Side-chain changes in a minibinder for 2-C-methyl-D-erythritol 4-phosphate cytidylyltransferase

A histidine lay at the centre of the modelled site on the target, a gammaproteobacterial 2-C-methyl-D-erythritol 4-phosphate cytidylyltransferase. Its backbone paired with the first strand of an 88-residue minibinder, whose first helix also rested against it. All structures and binding outcomes described here came from computation, not experiment.

Target sequence: MLAALQALPESVRPDDFVLVHDAARPNLALEDLDRLLERGRLDPVGAILAAPVRDTLKRAGDDGGIDRTEPRERLWRALTPQLFRRLQLTRALEAAAAAGVEVTDEAMAFELQGQRPLLVEGREDNFKVTTPADLARFEFELSRR

Starting binder sequence: SALKREKNRIDQLLLAAYEVALEVFKEMGKENPDDENVDLKYEFKILVVMPPEPAPEDDPNPPPLLAALIRIDVETGEEVDVERFVIN

The predicted pose of the binder on its target:
Amino acid sequence: MLAALQALPESVRPDDFVLVHDAARPNLALEDLDRLLERGRLDPVGAILAAPVRDTLKRAGDDGGIDRTEPRERLWRALTPQLFRRLQLTRALEAAAAAGVEVTDEAMAFELQGQRPLLVEGREDNFKVTTPADLARFEFELSRR
Amino acid sequence: SALKREKNRIDQLLLAAYEVALEVFKEMGKENPDDENVDLKYEFKILVVMPPEPAPEDDPNPPPLLAALIRIDVETGEEVDVERFVIN
């Protein structure tokens, strides 16, 4: 991500938005994209699609046993797209790299700076295609549209 | 509306990125017919650049959207390839 951002042409302005997406998430609902763009453009930091955690979460001990059930009330699964301003995202990723921190998503780069990107609820069927079964699921979803 | 047109252009870019990524996955499968896990070597991200405001609805020639498709090595996190394209 950072290298691609640094290679953008000079015609790309600092305050232009960048939408970052996992290409393997083809089942994105247009309604979710609408809400992300509408809310994310108004937020001073930016926004991500996310879904609430619905499964019970367990914390494992060093021996692989269950230590406890974790509270999930305010926990969310990070999805894509994610929307940020071009210069702010570049600077956040540069700062993470300079600190030797590997981010798991672009939003984490802002969190490391004490910033708070907006959570925008999206559909839980915004899944990543990583297996033949996922591809078959997507082809089925496409046939129903 | 200007927002609806912009959304539709973005959706076209995201689907195009998926199709490129899927085609690369299929070609890797042909080159490695005995390796069912070939698709786990790479991940693909798309970057879409948008102006702060959508182009006006009545603009007959809105500026093209710039996109970049990024191939990432899953084990190293390295950006091993970048393909640029636009939607008019």
């Amino acid at each position: 991500m950072l290298a691609a951002l640094q290679a953008l042409p000079e015609s790309v302005r600092p305050d232009d938005f960048v939408l970052v997406h996992d290409a393997a998430r083809p089942n994105l609902a247009l309604e979710d994209l609408d809400r992300l763009l509408e809310r994310g453009r108004l937020d001073p930091v930016g926004a991500i699609l996310a879904a609430p955690v619905r499964d019970t979460l367990k914390r494992a001990g060093d021996d692989g046993g269950i230590d406890r059930t974790e509270p999930r009330e305010r926990l969310w699964r990070a999805l894509t797209p994610q929307l940020f301003r071009r210069l702010q995202l570049t600077r956040a990723l540069e700062a993470a790299a300079a600190a030797g921190v590997e981010v798991t998503d672009e939003a984490m780069a802002f969190e490391l700076q004490g910033q708070r990107p907006l959570l925008v609820e999206g559909r839980e069927d915004n899944f990543k295609v990583t297996t033949p079964a996922d591809l078959a699921r997507f082809e089925f979803e496409l046939s129903r549209r | 509306s200007a927002l609806k047109r912009e959304k539709n252009r973005i959706d076209q870019l995201l689907l195009a990125a998926y199709e490129v990524a899927l085609e690369v996955f299929k070609e890797m499968g042909k080159e490695n017919p005995d390796d069912e896990n070939v698709d786990l070597k790479y991940e693909f991200k798309i970057l879409v650049v948008m102006p702060p405001e959508p182009a006006p609805e009545d603009d007959p020639n809105p500026p093209p959207l710039l996109a970049a498709l990024i191939r990432i090595d899953v084990e190293t996190g390295e950006e091993v390839d970048v393909e640029r394209f636009v939607i008019n």

Each variant was built on the working design, the best binder up to that point. The first mutation, E to V at position 79 in the binder's third strand, left predicted binding unchanged. Glutamate had hydrogen-bonded to the backbone of target M1 through A4, whereas valine only grazed M1. Those bonds appeared dispensable.

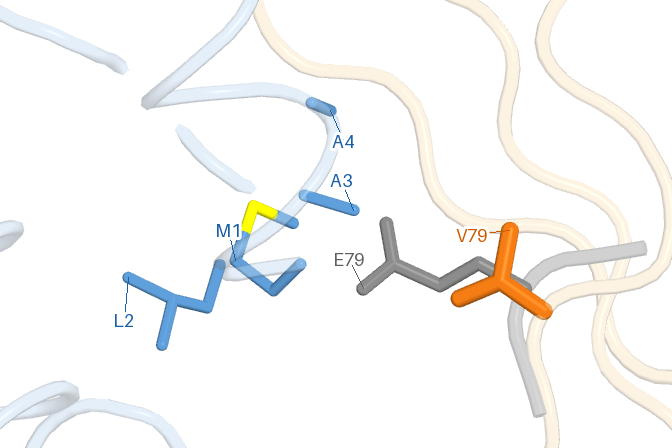
E to V at binder position 79, with the old side chain gray, the new one orange and target M1, L2, A3 and A4 blue. Only one of the repeated predictions is pictured each time, with dashes for its possible hydrogen bonds; the text counts only contacts that most of the models share.

L to K at position 3 in the first helix, combined with F to Y at position 44 in the first strand, scored level with the working design. Position 3 lost a faint contact with target R41. Position 44 kept its bond to target A23, made through the backbone.

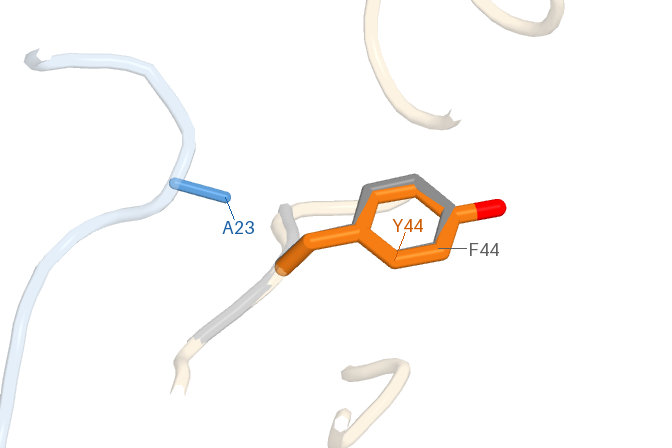
F to Y at binder position 44, beside target A23.

Predicted binding was also unchanged by L to I at position 15. This helix leucine had only brushed target P26, so little was lost when isoleucine made no lasting contact.

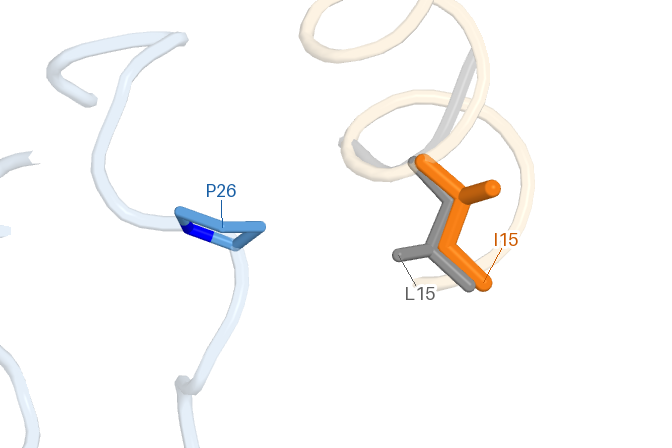
L to I at binder position 15, near target P26.

One turn along the helix, Y to V at position 18 scored about the same. Valine retained target A23 and P26 but lost F138. Binder L22 took up that contact, and binder A21 and F25 reached target A23 and V129, perhaps compensating for the missing ring.

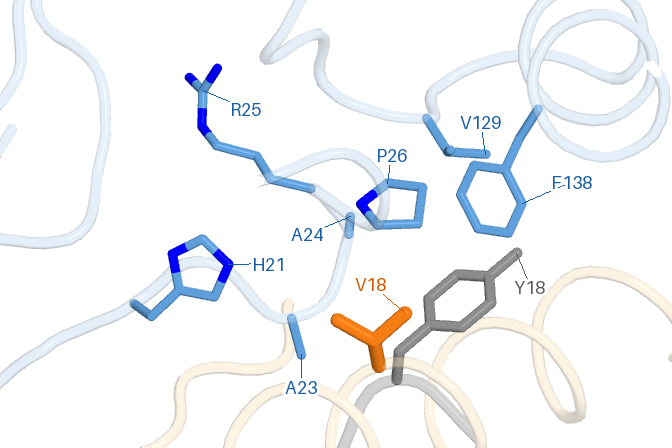
Y to V at binder position 18, with target A23, P26, V129 and F138.

With L to I at position 14, predicted binding held steady. Isoleucine stayed against target H21 and added P26, but binder E43 came close to the like-charged target D22, possibly offsetting the extra packing.

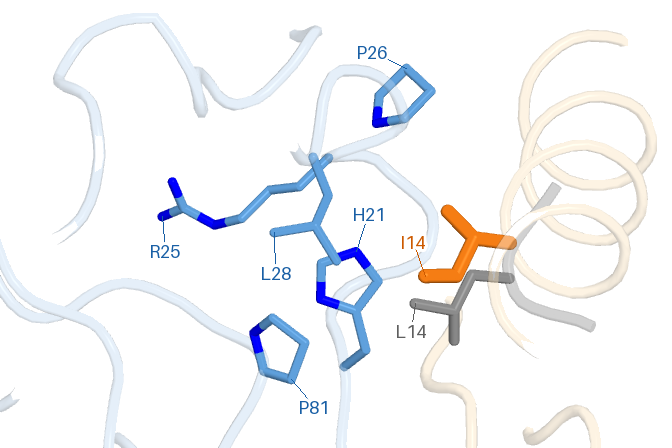
L to I at binder position 14, with target H21, P26 and L28.

In the third strand, R to Y at position 84 made no appreciable difference to predicted binding. A hydrogen bond to the backbone of target A7 gave way to one with A4, and the ring lay against target A4 and L8, apparently an even exchange.

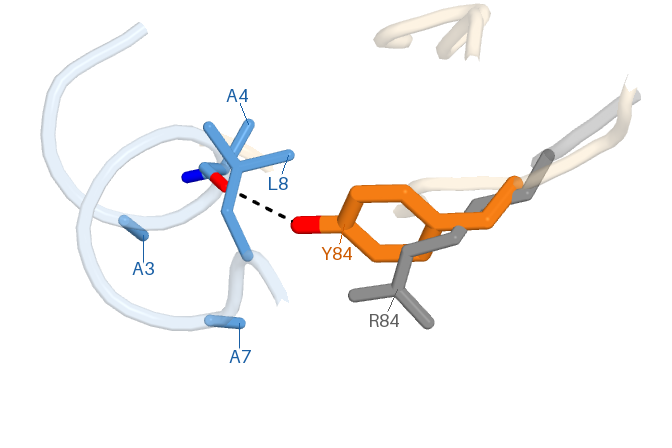
R to Y at binder position 84, with target A4, A7 and L8.

Pairing Y to V at position 18 with L to F at position 47 left predicted binding unchanged. Binder V18 behaved as before. In the first strand, L47 had occupied a hydrophobic patch formed by target M1, L5, L8 and V18. Phenylalanine also reached target A4 and V20, without net benefit to the pair.

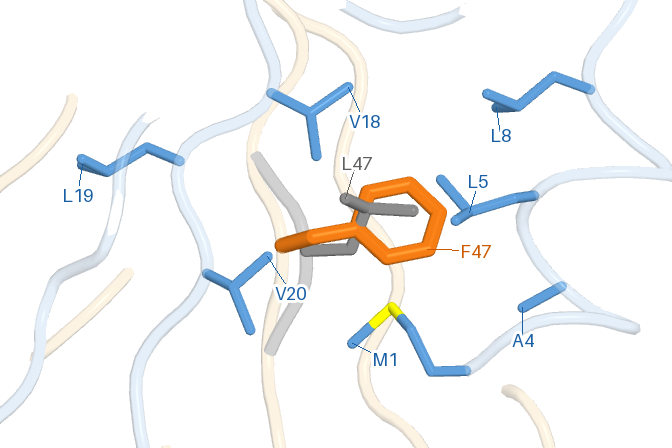
L to F at binder position 47, among target M1, A4, L5, L8, V18 and V20.

A variant carrying L to V at position 47 and L to G at position 66 scored on a par with the working design. Valine kept only target M1 and V18, and glycine in the second strand gave up target P9. This region seemed to tolerate smaller side chains.

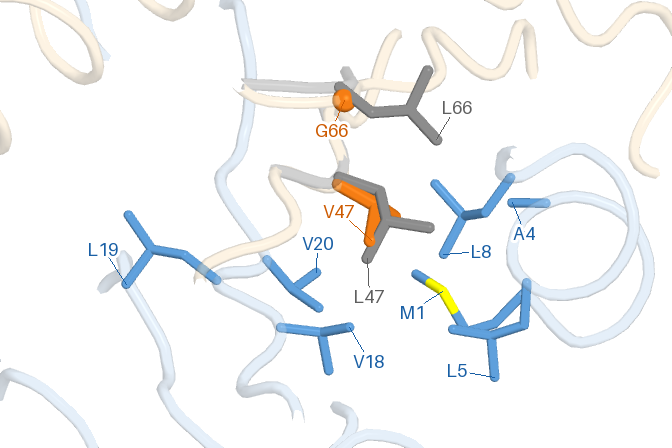
L to V at binder position 47 and L to G at position 66, with target M1, L5, L8 and V18.

The loop mutation L to Y at position 40 had no clear effect on predicted binding, although tyrosine settled against target T130, which leucine had scarcely reached.

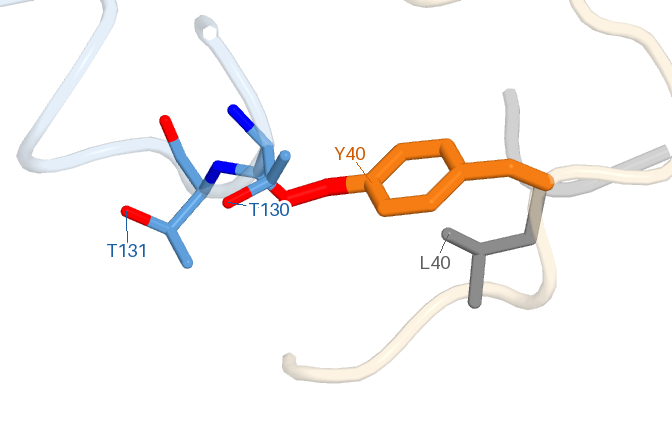
L to Y at binder position 40, beside target T130 and T131.

P to F at position 51 reduced predicted binding. In the loop after the first strand, the proline backbone had accepted a hydrogen bond from target R41. Phenylalanine only skimmed target D16 and R41, and binder P52 lost contact with target D15. Proline's rigid ring probably helped hold this loop in shape.

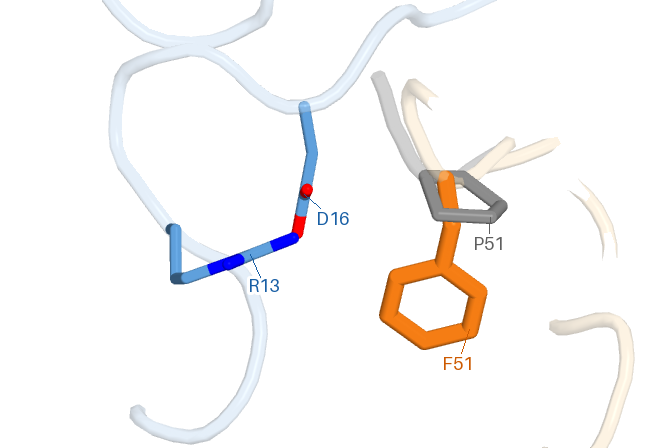
P to F at binder position 51, with target R13 and D16.

Together, L to Y at position 15 and F to M at position 44 scored much like the working design. Tyrosine gained contact with target F138, while methionine preserved the backbone bond to target A23. An aromatic ring at position 44 thus seemed unnecessary.

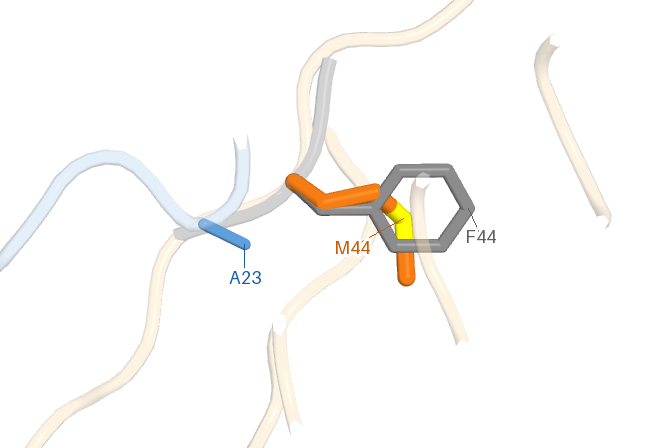
F to M at binder position 44, beside target A23.

K to R at position 7 improved predicted binding. In the first helix, lysine had lain against target L30, L33 and D34, forming a salt bridge with D34. Arginine kept these contacts, reached target L37 and hydrogen-bonded to the backbone of target L30. Its longer reach and branched guanidinium group, which can serve several acceptors at once, plausibly explained the gain. Elsewhere, binder L14 met target L19, and binder E43 lost its salt bridge to target K128. This variant replaced the starting binder as the working design.

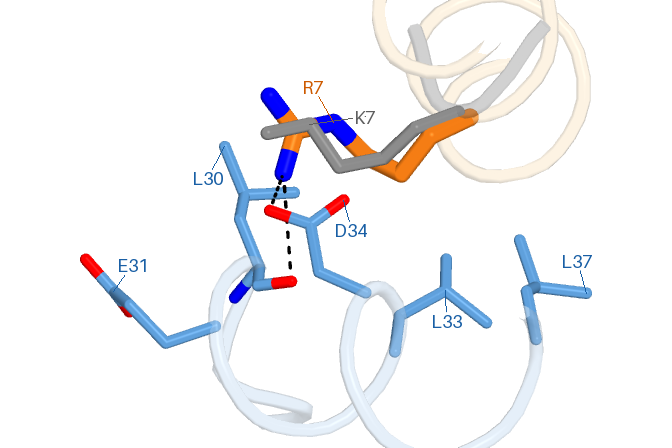
K to R at binder position 7, with target L30, L33, D34 and L37.

On that background, L to M at position 47 left predicted binding unchanged. Flexible methionine covered the same hydrophobic patch as leucine, plus target A4. Binder E43 regained target K128, while binder L14 lost target L19.

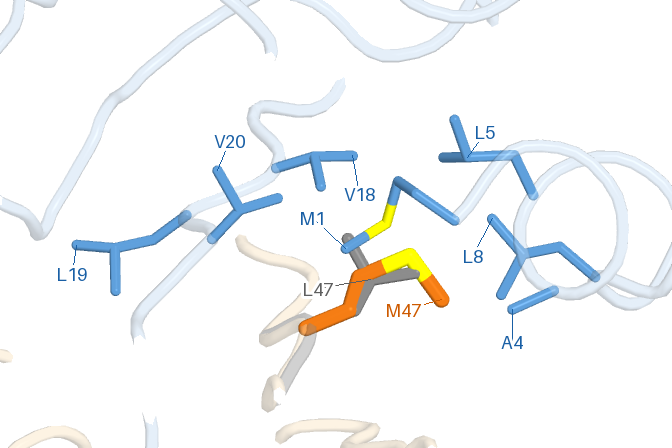
L to M at binder position 47, among target M1, A4, L5, L8 and V18.

G to V at position 29, made with L to Y at position 47, scored above the working design. Tyrosine kept target M1 and L8 and added A4, but lost L5 and V18. Neither residue at position 29 touched the target consistently, though replacing flexible glycine may have steadied the first helix. Along that helix, binder L3 gained target E38 while other contacts were lost. The contacts did not clearly explain the gain, and neither mutation could be credited alone. Both were carried forward.

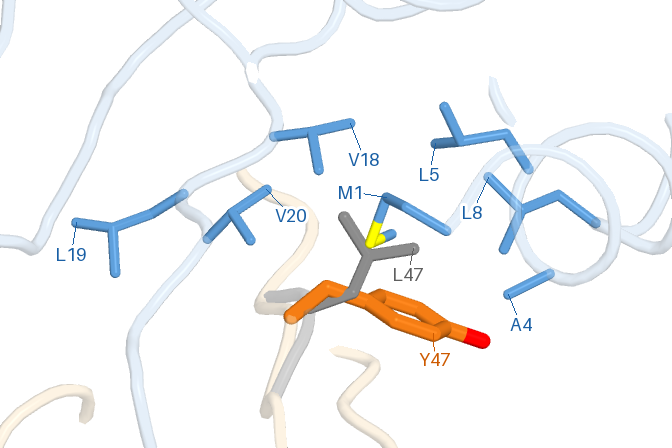
L to Y at binder position 47, among target M1, A4, L5, L8 and V18.

D to L at position 39 improved predicted binding. Aspartate in this loop had found no steady partner, whereas leucine packed against target T130 and T131, whose methyl groups probably suited a nonpolar neighbour. In the helix, binder Y18 gained a hydrogen bond to target H21 and binder L15 met target R145, although binder I10 and strand residue I46 lost some packing. The mutation joined the working design.

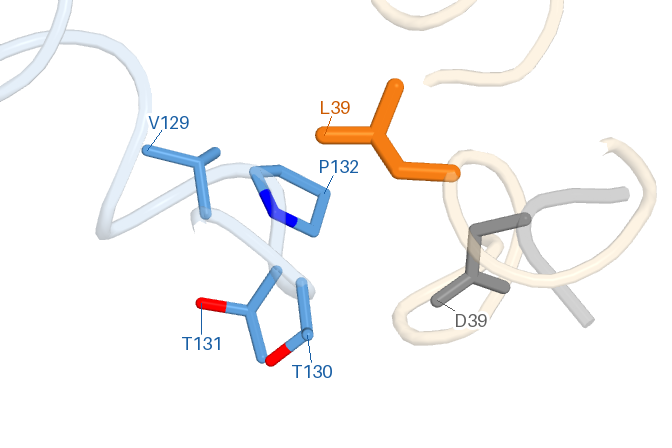
D to L at binder position 39, with target V129, T130, T131 and P132.

After D to E at position 11, predicted binding stayed about the same. This helix aspartate had by then formed a salt bridge with target R145. The longer glutamate lost it but still touched target L30. Contacts from binder L14 to target H21 and binder E53 to target R41 also disappeared, so the contacts did not explain the tolerance.

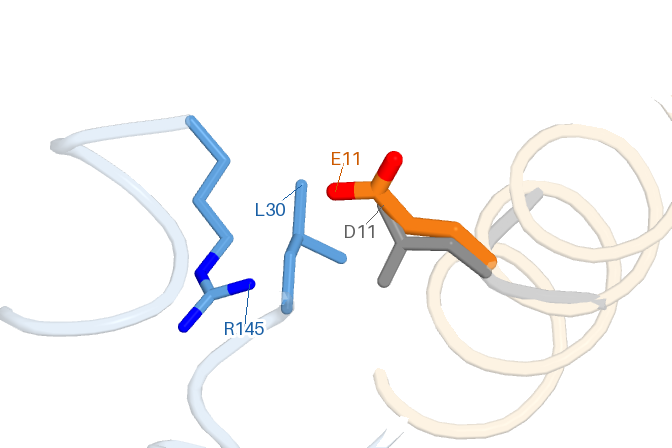
D to E at binder position 11, with target L30 and R145.

V to M at position 29, together with Y to F at position 47, scored level with the working design. Binder V29 now rested on target P132 and L135, and methionine did likewise. Phenylalanine kept tyrosine's partners and added target V18, suggesting that the hydroxyl was not essential. Neither mutation was retained.

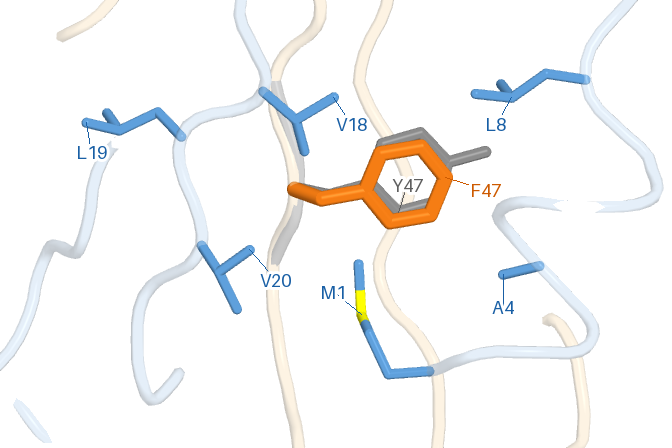
Y to F at binder position 47, with target M1, A4, L8 and V18.

The best design overall carried K to R at position 7, G to V at position 29, D to L at position 39 and L to Y at position 47. It scored far above the starting binder, and its interface was predicted with confidence.

Final binder sequence: SALKRERNRIDQLLLAAYEVALEVFKEMVKENPDDENVLLKYEFKIYVVMPPEPAPEDDPNPPPLLAALIRIDVETGEEVDVERFVIN

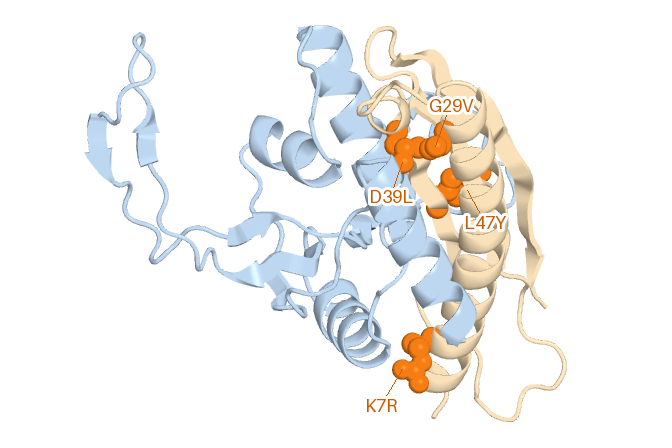
The final complex, with the target pale blue, the binder pale orange and side chains that differ from the start as orange spheres.

The predictions favored a binder whose strand paired through backbone positions 44, 46, 48 and 50 with target A23, H21, L19 and F17. Beside it, they favored arginine at binder position 7 for target D34 and the surrounding leucines, and a nonpolar leucine at position 39 for target T130 and T131. Positions 29 and 47 fared best as a hydrophobic and an aromatic residue together, facing target P132 and L135 at one end and M1, A4 and L8 at the other. Binder Y18, L22 and F25 covered target F138, though valine was tolerated at position 18, as were the substitutions tried at positions 44, 79 and 84. The choices to avoid were aspartate at position 39 and a bulky aromatic in place of proline at position 51.